Fitting a minibinder to a Pseudomonas TIR domain

The surface this binder covers, on a TIR domain-containing protein from Pseudomonas, is a patchwork of loops, strands and helices. It includes a loop rich in charged and polar side chains, a histidine and a tyrosine that offer their rings, and a stretch near the end of the chain. The binder, a 73-residue minibinder, lays two helices across it.

Target sequence: MAFFTKEQARAAAKRTKVTLGSVTGTQSYSSEQYDPTQRFDIFLSHSIADKDLVLGVKELLEEKHYTVYVDWVNDEELDRTQVNKETADLLRNRMQHCSSLVYIATDNAENSKWMPWELGYFDGQKAGGVAIMPLVESERSGYNGQEYLGLYPLVIEDDSQIYVEGVSEGRIGLYAFVNDTSR

Starting binder: MSEEERREMQRQLIINFLKDLIIMAKYAESLKERAEKASGGESMRGVTQDLIGLINKLTNRSKDFIEEMEALQ

A model of the two together, with the target as the first chain:
């Protein structure tokens, strides 16, 4: 059992760069239009300072056949630097169409304007659908999250499978967590 | 809404559902492989839990598609 590492995320991000495309090269020519009703398994809540890591996490999850929403990937014109009604309305709609929220925990997450709001909104709408994914520097590194994040289960990897481990419970597979109908 | 706009929305709903169905099928293949390799009760419990998750996803996604198509009429 181990937390995901920044090295894993960076390696995954580089795997999509085999072509001459950018970090978003896998979508460069799709011209997929904005669809406000598109459904996703996972809303990836993250700091904008972690774009490269987040792209890697998206790739790792999609390799396991999750569908993953990342705002600057799926809604390129969204300006998260501004706290305004239009951005909040878009994010609320996207979260309503996501089955779960995964909070990417890094040092940068502590300075995010939107991450605490996203977590609170999602947890209020779909209680039990929030999990924290620490990204640690190495396999030997521990995780020290903000105190309130300790209310939520943790995303871990074991034997190439992804699990969600609760505070007082055992663990379940991430796929079962995402698709839990009790919430 | 124009008929052309309605047809484009319909196309988009169908394509998105089929994309999700294809992704679920790929997941099912990986889950089948896990079941074939499972050697103990704990690994089979994990497979069963994730299969129930897949069934739930299919059920909910199908309901959403049907509702969206009906609303488009």
């Amino acid at each position: 059992m181990a937390f995901f590492t920044k090295e894993q995320a960076r390696a995954a991000a580089k795997r999509t760069k085999v072509t001459l495309g950018s970090v978003t090269g896998t979508q460069s020519y799709s011209s997929e239009q904005y669809d406000p009703t598109q459904r996703f398994d996972i809303f990836l809540s993250h700091s904008i300072a972690d774009k490269d890591l987040v792209l890697g996490v998206k790739e790792l999850l999609e390799e396991k056949h999750y569908t993953v929403y990342v705002d600057w990937v799926n809604d390129e014109e969204l300006d998260r630097t501004q706290v305004n009604k239009e951005t909040a309305d878009l994010l609320r709609n996207r979260m309503q169409h996501c089955s779960s929220l995964v909070y990417i925990a890094t040092d940068n997450a502590e300075n995010s304007k939107w991450m605490p709001w996203e977590l609170g909104y999602f947890d209020g709408q779909k209680a039990g659908g929030v999990a924290i994914m620490p990204l640690v520097e190495s396999e030997r590194s521990g995780y020290n999250g903000q105190e309130y994040l300790g209310l939520y289960p943790l995303v871990i990897e074991d034997d190439s499978q992804i699990y969600v481990e609760g505070v007082s419970e055992g663990r379940i597979g991430l796929y079962a967590f995402v698709n839990d109908t009790s919430r | 809404m124009s008929e052309e706009e309605r047809r484009e929305m319909q196309r988009q709903l169908i394509i998105n559902f089929l994309k999700d169905l294809i992704i679920m099928a790929k997941y099912a293949e990986s889950l089948k492989e896990r079941a074939e390799k499972a050697s103990g009760g704990e690994s089979m419990r994990g497979v069963t839990q994730d299969l129930i998750g897949l069934i739930n996803k299919l059920t909910n996604r199908s309901k959403d598609f049907i509702e969206e198509m009906e609303a488009l009429q």

In each round a script makes one or more substitutions in the running best, which is at first the starting binder. All structures and binding changes here are computed, and none is measured.

Q: Round 1 puts arginine in place of Gln49, which sits on helix 2 and grazes the target's Ile172 and Ala176. Is the variant predicted to bind at least as well as the running best?

A: No, it falls far short. The model cannot place it on the target with confidence, so there are no new contacts to read. A long, charged side chain may simply not fit here.

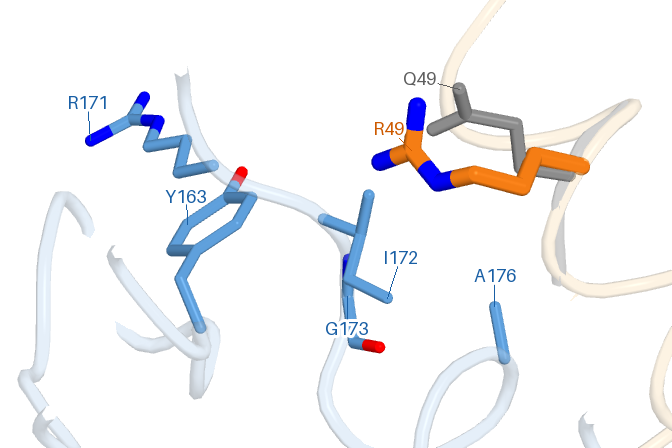
Arginine (orange, new) in place of Gln49 (gray, old), overlaid on the earlier pose, with the target's Arg171, Ile172 and Ala176 in blue. Here and below, any dashes link polar atoms that lie close in one sampled model; some don't hold up in repeat predictions, and the text doesn't count them.

Q: Round 2 puts lysine in place of Asn16, a helix 1 residue that hydrogen-bonds to the target's Asp35. Is this expected to enhance or reduce affinity?

A: It is expected to enhance it, and the variant becomes the running best. Lys16 forms a salt bridge with Asp35, and trading a neutral amide for a complementary charge probably explains the gain.

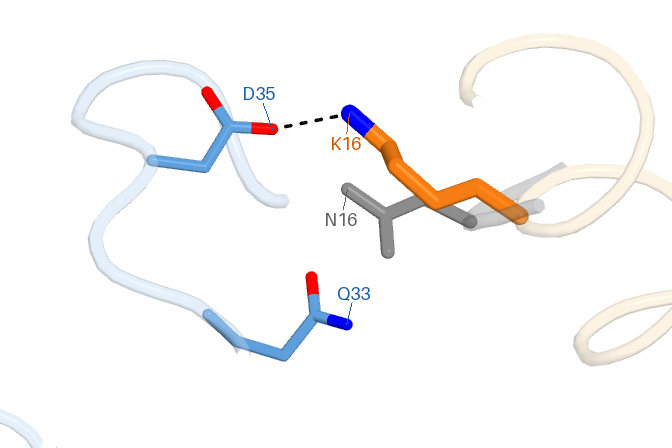
Lysine in place of Asn16, with the target's Gln33 and Asp35.

Q: Round 3 puts tyrosine in place of Ile23 and leucine in place of Asn56. Ile23, on helix 1, rests against the target's His65. Asn56, on helix 2, lies against the target's Asn179 and Thr181 and hydrogen-bonds to the Asn179 backbone. Does the variant retain, exceed or fall short of the running best's predicted binding?

A: It falls far short, with no reliable bound arrangement. Tyrosine may be too bulky, and leucine's side chain cannot make the hydrogen bond, but either change could be responsible.

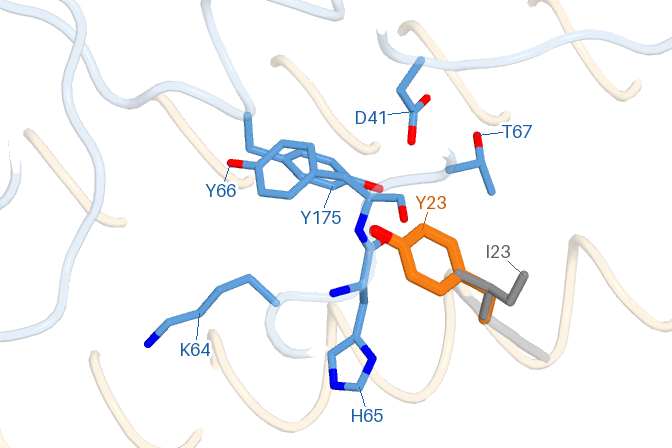
Tyrosine in place of Ile23, overlaid on the earlier pose, with the target's His65, Thr67 and Tyr175.

Q: Round 4 puts aspartate in place of Gln49 and glutamate in place of Asp50, both on helix 2. Gln49 skims the target's Ile172, Gly173 and Ala176, while Asp50 leans on Tyr175 and hydrogen-bonds to the Ala176 backbone. Is it correct to say the variant is predicted to outperform the running best?

A: No, it underperforms by a wide margin. Asp49 only brushes Ala176, while Glu50 keeps the old contacts and adds a hydrogen bond to the Gly173 backbone. These contacts do not explain the drop, though adjacent negative charges may be costly.

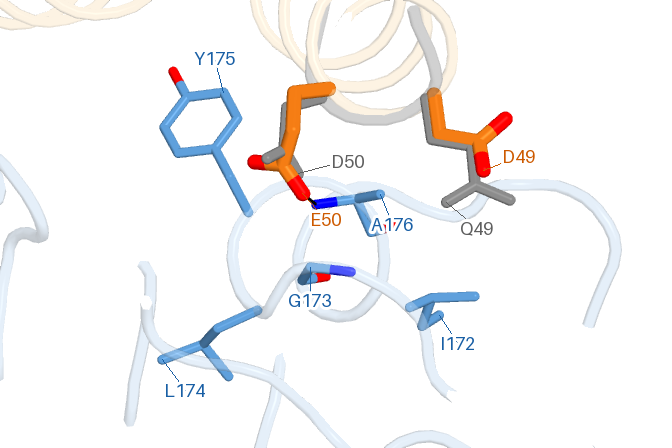
Aspartate in place of Gln49 and glutamate in place of Asp50, with the target's Gly173, Tyr175 and Ala176.

Q: Round 5 puts phenylalanine in place of both Tyr27 and Asp64. Tyr27, on helix 1, sits against the target's His65 and Tyr175, and Asp64, on helix 2, forms a salt bridge with the target's Arg39. How does the pair rate as a change to predicted binding?

A: Beneficial, most likely, and both are carried forward. Phe27 touches the same rings, and Phe64 lies against Arg39 without the salt bridge. The binder's Lys16 gains a hydrogen bond to the target's Thr37, and its Gln49 meets Ile172 and bonds to the Gly173 backbone. An aromatic face can pair well with arginine, and position 27 may not need a hydroxyl, but the effects cannot be separated.

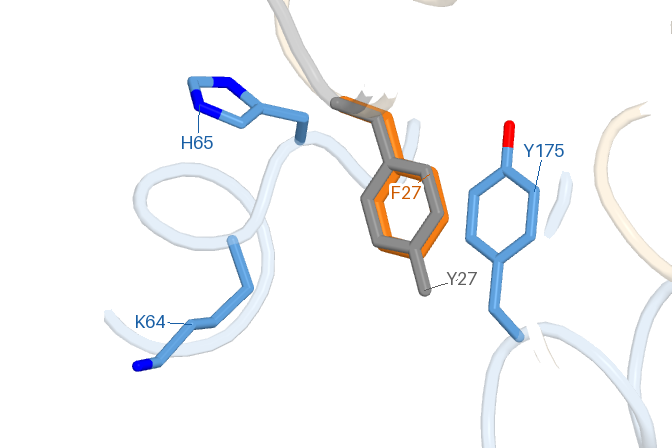
Phenylalanine in place of Tyr27, with the target's Lys64, His65 and Tyr175.

Q: Round 6 puts tyrosine in place of Leu13, asparagine in place of Lys16 and aspartate in place of Gly46. Leu13 on helix 1 and Gly46 on helix 2 have no lasting target contact, while Lys16 engages the target's Asp35 and Thr37. Is this likely to harm binding?

A: No, it is predicted to help, and this becomes the running best. Tyr13 and the binder's Gln12 now meet Thr37, Asn16 hydrogen-bonds to Asp35 and Thr37 and touches Gln38, and Asp46 hydrogen-bonds to the target's Tyr163. Contacts with the target's Thr67 and Gly173 fade. Since lysine beat asparagine in round 2, the gain may come from the other substitutions or from the combination.

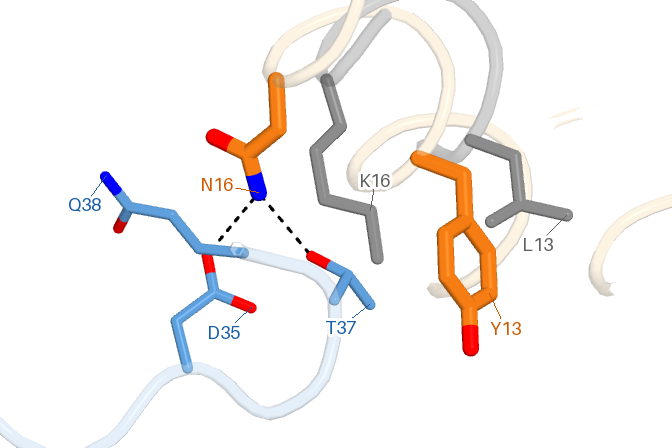
Asparagine in place of Lys16 and tyrosine in place of Leu13, with the target's Asp35, Thr37 and Gln38.

Q: Round 7 puts leucine in place of Lys57, a helix 2 residue that forms a salt bridge with the target's Asp41 and touches Asn179. Does predicted binding clear the bar set by the running best?

A: No, it falls short. Leu57 makes only glancing contact with Asp41, Tyr175 and Asn179. As this substitution comes alone, it suggests that the lysine's charge and reach matter.

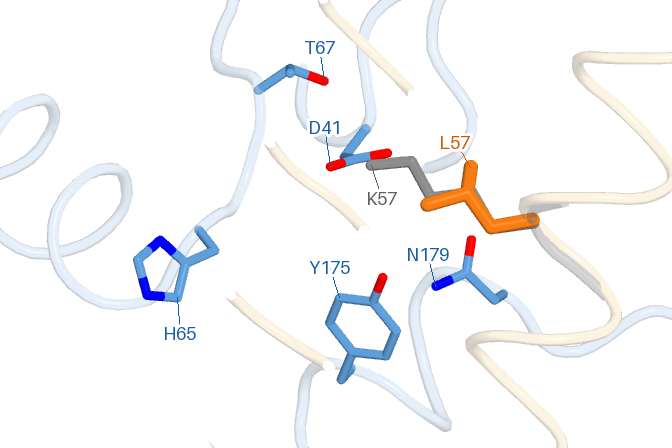
Leucine in place of Lys57, with the target's Asp41, Tyr175 and Asn179.

Q: Round 8 puts asparagine in place of Tyr13 and lysine in place of Arg34, both on helix 1. Tyr13 rests on the target's Thr37, and Arg34 touches and hydrogen-bonds to Gln161. Should we expect higher or lower affinity?

A: Lower, in the prediction. Lys34 preserves the Gln161 contacts, but Asn13 loses hold of the target, and the binder's Gln12 and Asn16 let go of Thr37, with Asn16 also leaving Gln38. That points toward position 13, without proving it.

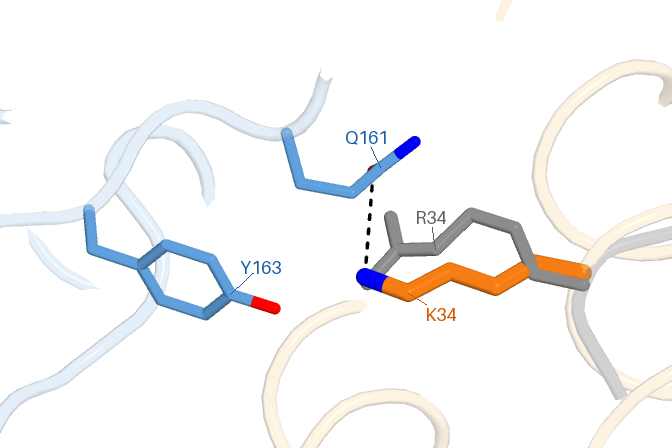
Lysine in place of Arg34, with the target's Gln161 and Tyr163.

Q: Round 9 puts leucine in place of Asn16, which hydrogen-bonds to the target's Asp35 and Thr37, and glutamine in place of Phe27, which meets the target's His65 and Tyr175. Does modelled binding match, exceed or trail the running best?

A: It trails far behind, and the binder's placement becomes uncertain. Putting a greasy side chain at a polar site and a polar one among rings could hurt in both places.

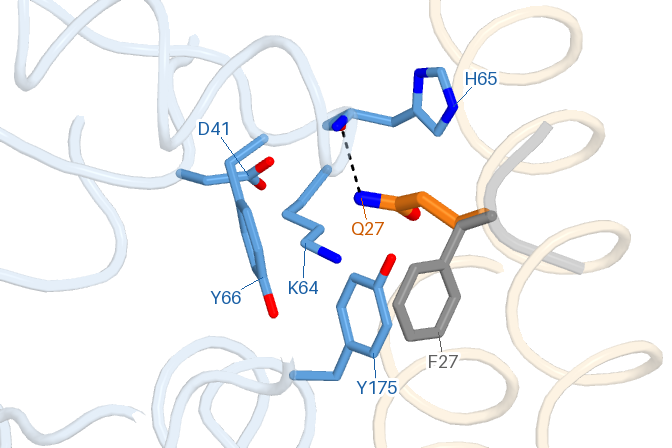
Glutamine in place of Phe27, with the target's His65 and Tyr175.

Q: Round 10 puts leucine in place of Gln12, serine in place of Gly41 and threonine in place of Asn60. Gln12, on helix 1, touches the target's Thr37. On helix 2, Gly41 has no regular partner and Asn60 grazes the target's Thr181. Is it fair to say the variant beats the running best?

A: No, predicted binding is on par, and the running best stays. Leu12 touches Asp35 as well as Thr37, Ser41 remains unengaged, and Thr60 still grazes Thr181. These positions seem peripheral enough to tolerate such changes.

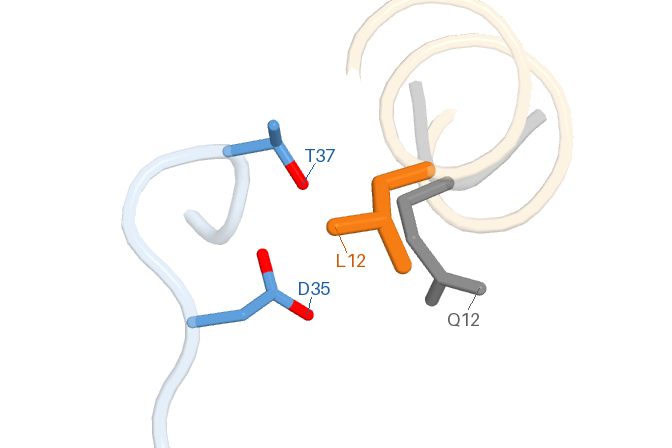
Leucine in place of Gln12, with the target's Asp35 and Thr37.

Q: Round 11 puts leucine in place of Gln49, isoleucine in place of Asp50 and phenylalanine in place of Leu54, all on helix 2. Gln49 skims the target's Ile172 and Ala176, Asp50 hydrogen-bonds to the Ala176 backbone, and Leu54 rests on Tyr175. How does this rate for predicted binding?

A: Very harmful, most likely, and no dependable complex emerges. Isoleucine cannot replace the aspartate's hydrogen bond, and phenylalanine may crowd Tyr175, although no single cause is isolated.

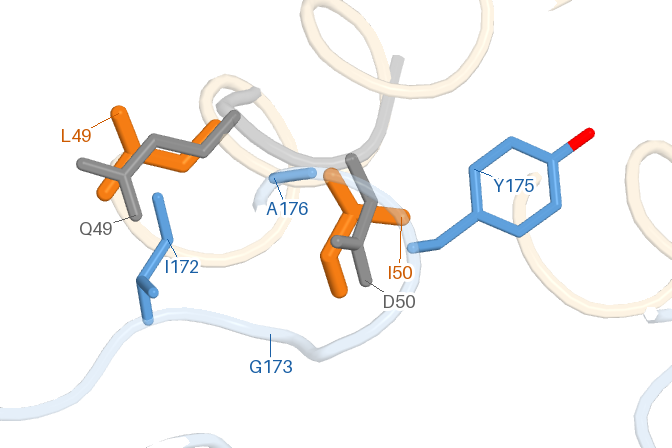
Isoleucine in place of Asp50 and leucine in place of Gln49, overlaid on the earlier pose, with the target's Ile172, Tyr175 and Ala176.

Q: Round 12 puts threonine in place of Tyr13, serine in place of Leu54 and valine in place of Phe64. The old residues lie against the target's Thr37, Tyr175 and Arg39, respectively. Is this likely to be harmful?

A: Yes, predicted binding weakens. Val64 still reaches Arg39, but Ser54 hardly meets Tyr175, Thr13 disengages, and the neighboring loop contacts fade as in round 8. The binder's Asp46 gains a salt bridge with the target's Arg171, and its Ile23 reaches Thr67, apparently too little to offset the smaller side chains.

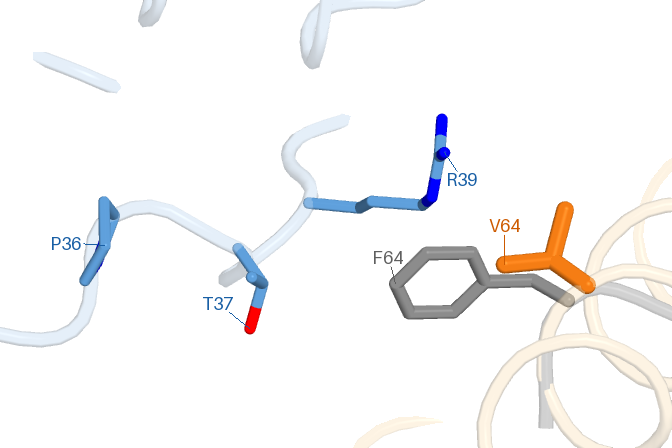
Valine in place of Phe64, with the target's Pro36, Thr37 and Arg39.

Q: Round 13 puts leucine in place of Tyr13, which touches the target's Thr37, and alanine in place of Gly53, where helix 2 brushes the target's Tyr175, Ala176 and Asn179. Is the variant expected to be at least as good as the running best?

A: No, it falls short. Leu13 keeps contact with Thr37 and Ala53 presses against Tyr175 and Ala176, but the binder's Asp50 and Asn56 lose their hydrogen bonds to the target backbone. The added methyl group may prop the helix away, though losing tyrosine could also contribute.

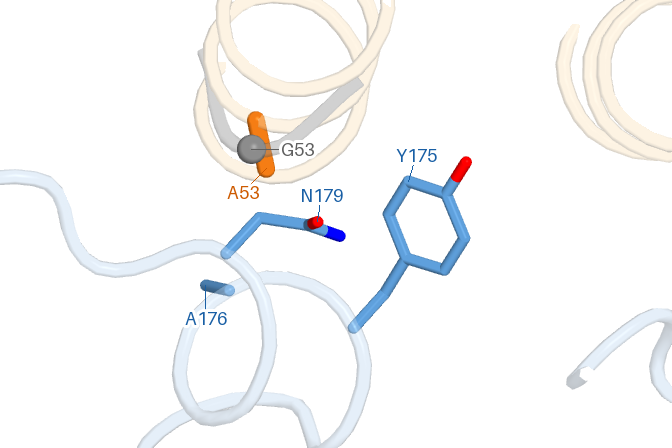
Alanine in place of Gly53, with the target's Tyr175, Ala176 and Asn179.

Q: Round 14 puts proline in place of Phe27 and aspartate in place of Arg61. Phe27 meets the target's His65 and Tyr175, while Arg61, on helix 2, lies along the target's Arg39 and forms a salt bridge with Asp41. Is affinity expected to rise or fall?

A: It is expected to fall sharply. Pro27 keeps only His65, Asp61 just grazes Arg39, and the binder's Ile23 and Arg34 lose their partners, though Phe64 picks up the target's His97. Proline may distort helix 1, and aspartate may repel Asp41.

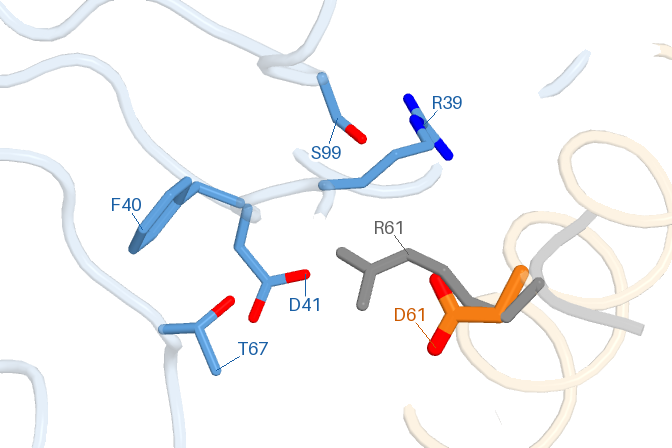
Aspartate in place of Arg61, with the target's Arg39 and Asp41.

Q: Round 15 puts leucine in place of Ile23, which rests against the target's His65. Does the variant retain, exceed or fall short of the running best's computed binding?

A: It roughly retains it, and the substitution is not kept. Leu23 also meets His65, and the binder's Asp46 gains a salt bridge with the target's Arg171 without evident benefit. A similarly sized hydrophobic side chain seems sufficient.

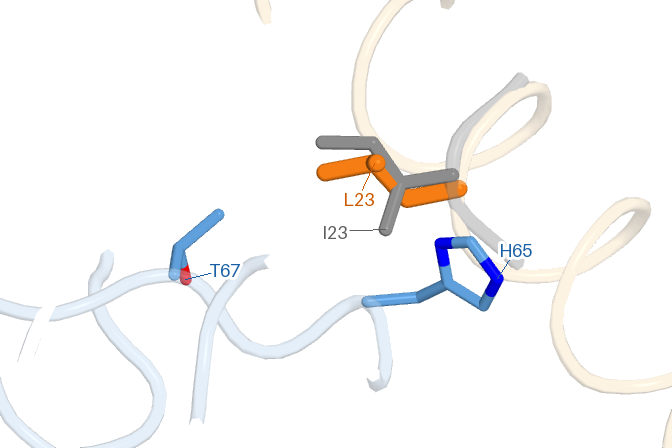
Leucine in place of Ile23, with the target's His65 and Thr67.

Q: Round 16 puts tryptophan in place of Glu42, which grazes the target's Arg171 from helix 2, and isoleucine in place of Asp50, which hydrogen-bonds to the target's Ala176 backbone. Is it correct to expect better binding than the running best?

A: No, it is predicted to do far worse, with no trustworthy placement on the target. Losing the Asp50 hydrogen bond is a plausible cause, but the bulky tryptophan cannot be ruled out.

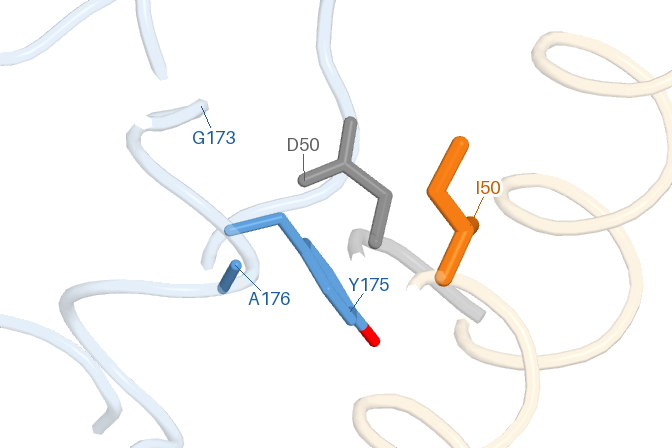
Isoleucine in place of Asp50, overlaid on the earlier pose, with the target's Gly173, Tyr175 and Ala176.

The overall best is the round 6 design, which has a confidently modelled interface and is predicted to bind far better than the start. It carries Tyr13, Phe27, Asp46 and Phe64, with position 16 back at asparagine.

Final binder: MSEEERREMQRQYIINFLKDLIIMAKFAESLKERAEKASGGESMRDVTQDLIGLINKLTNRSKFFIEEMEALQ

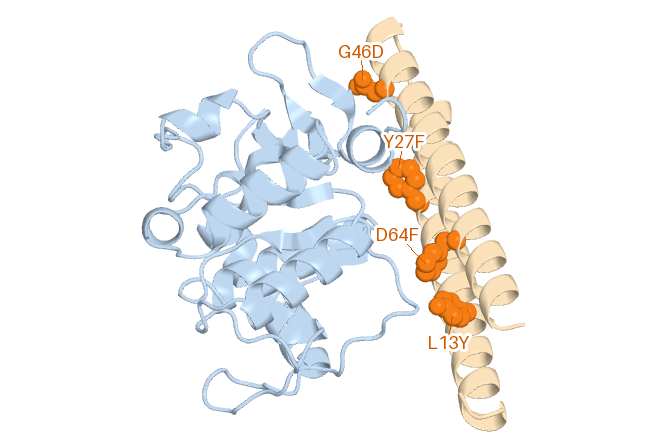
The final complex, with the target in pale blue, the binder in pale orange and side chains that differ from the start as orange spheres.

On helix 1, the predictions favor tyrosine at 13 against the target's Thr37, and a hydrogen-bond donor at 16 facing Asp35. They favor a medium hydrophobic side chain at 23 against His65, which the binder's Lys26 also touches, and an aromatic ring at 27 against His65 and Tyr175. A long donor at 34 reaches the target's Gln161.

On helix 2, they favor keeping Gln49, Asp50, Gly53, Leu54 and Asn56, which fit closely along the target from Tyr175 to Asn179 and include hydrogen bonds to its backbone. Positive side chains at 57 and 61 suit the target's Asp41, while aspartate at 46 meets Tyr163 and phenylalanine at 64 meets Arg39.

The predictions argue against charge at 49, replacing Asp50, added bulk at 23 or 53, smaller side chains at 13, glutamine or proline at 27, and removing the positive charges near the target's Asp41. Most of these warnings rest on combined substitutions, so the firmest are those tested alone: arginine at 49 and leucine at 57.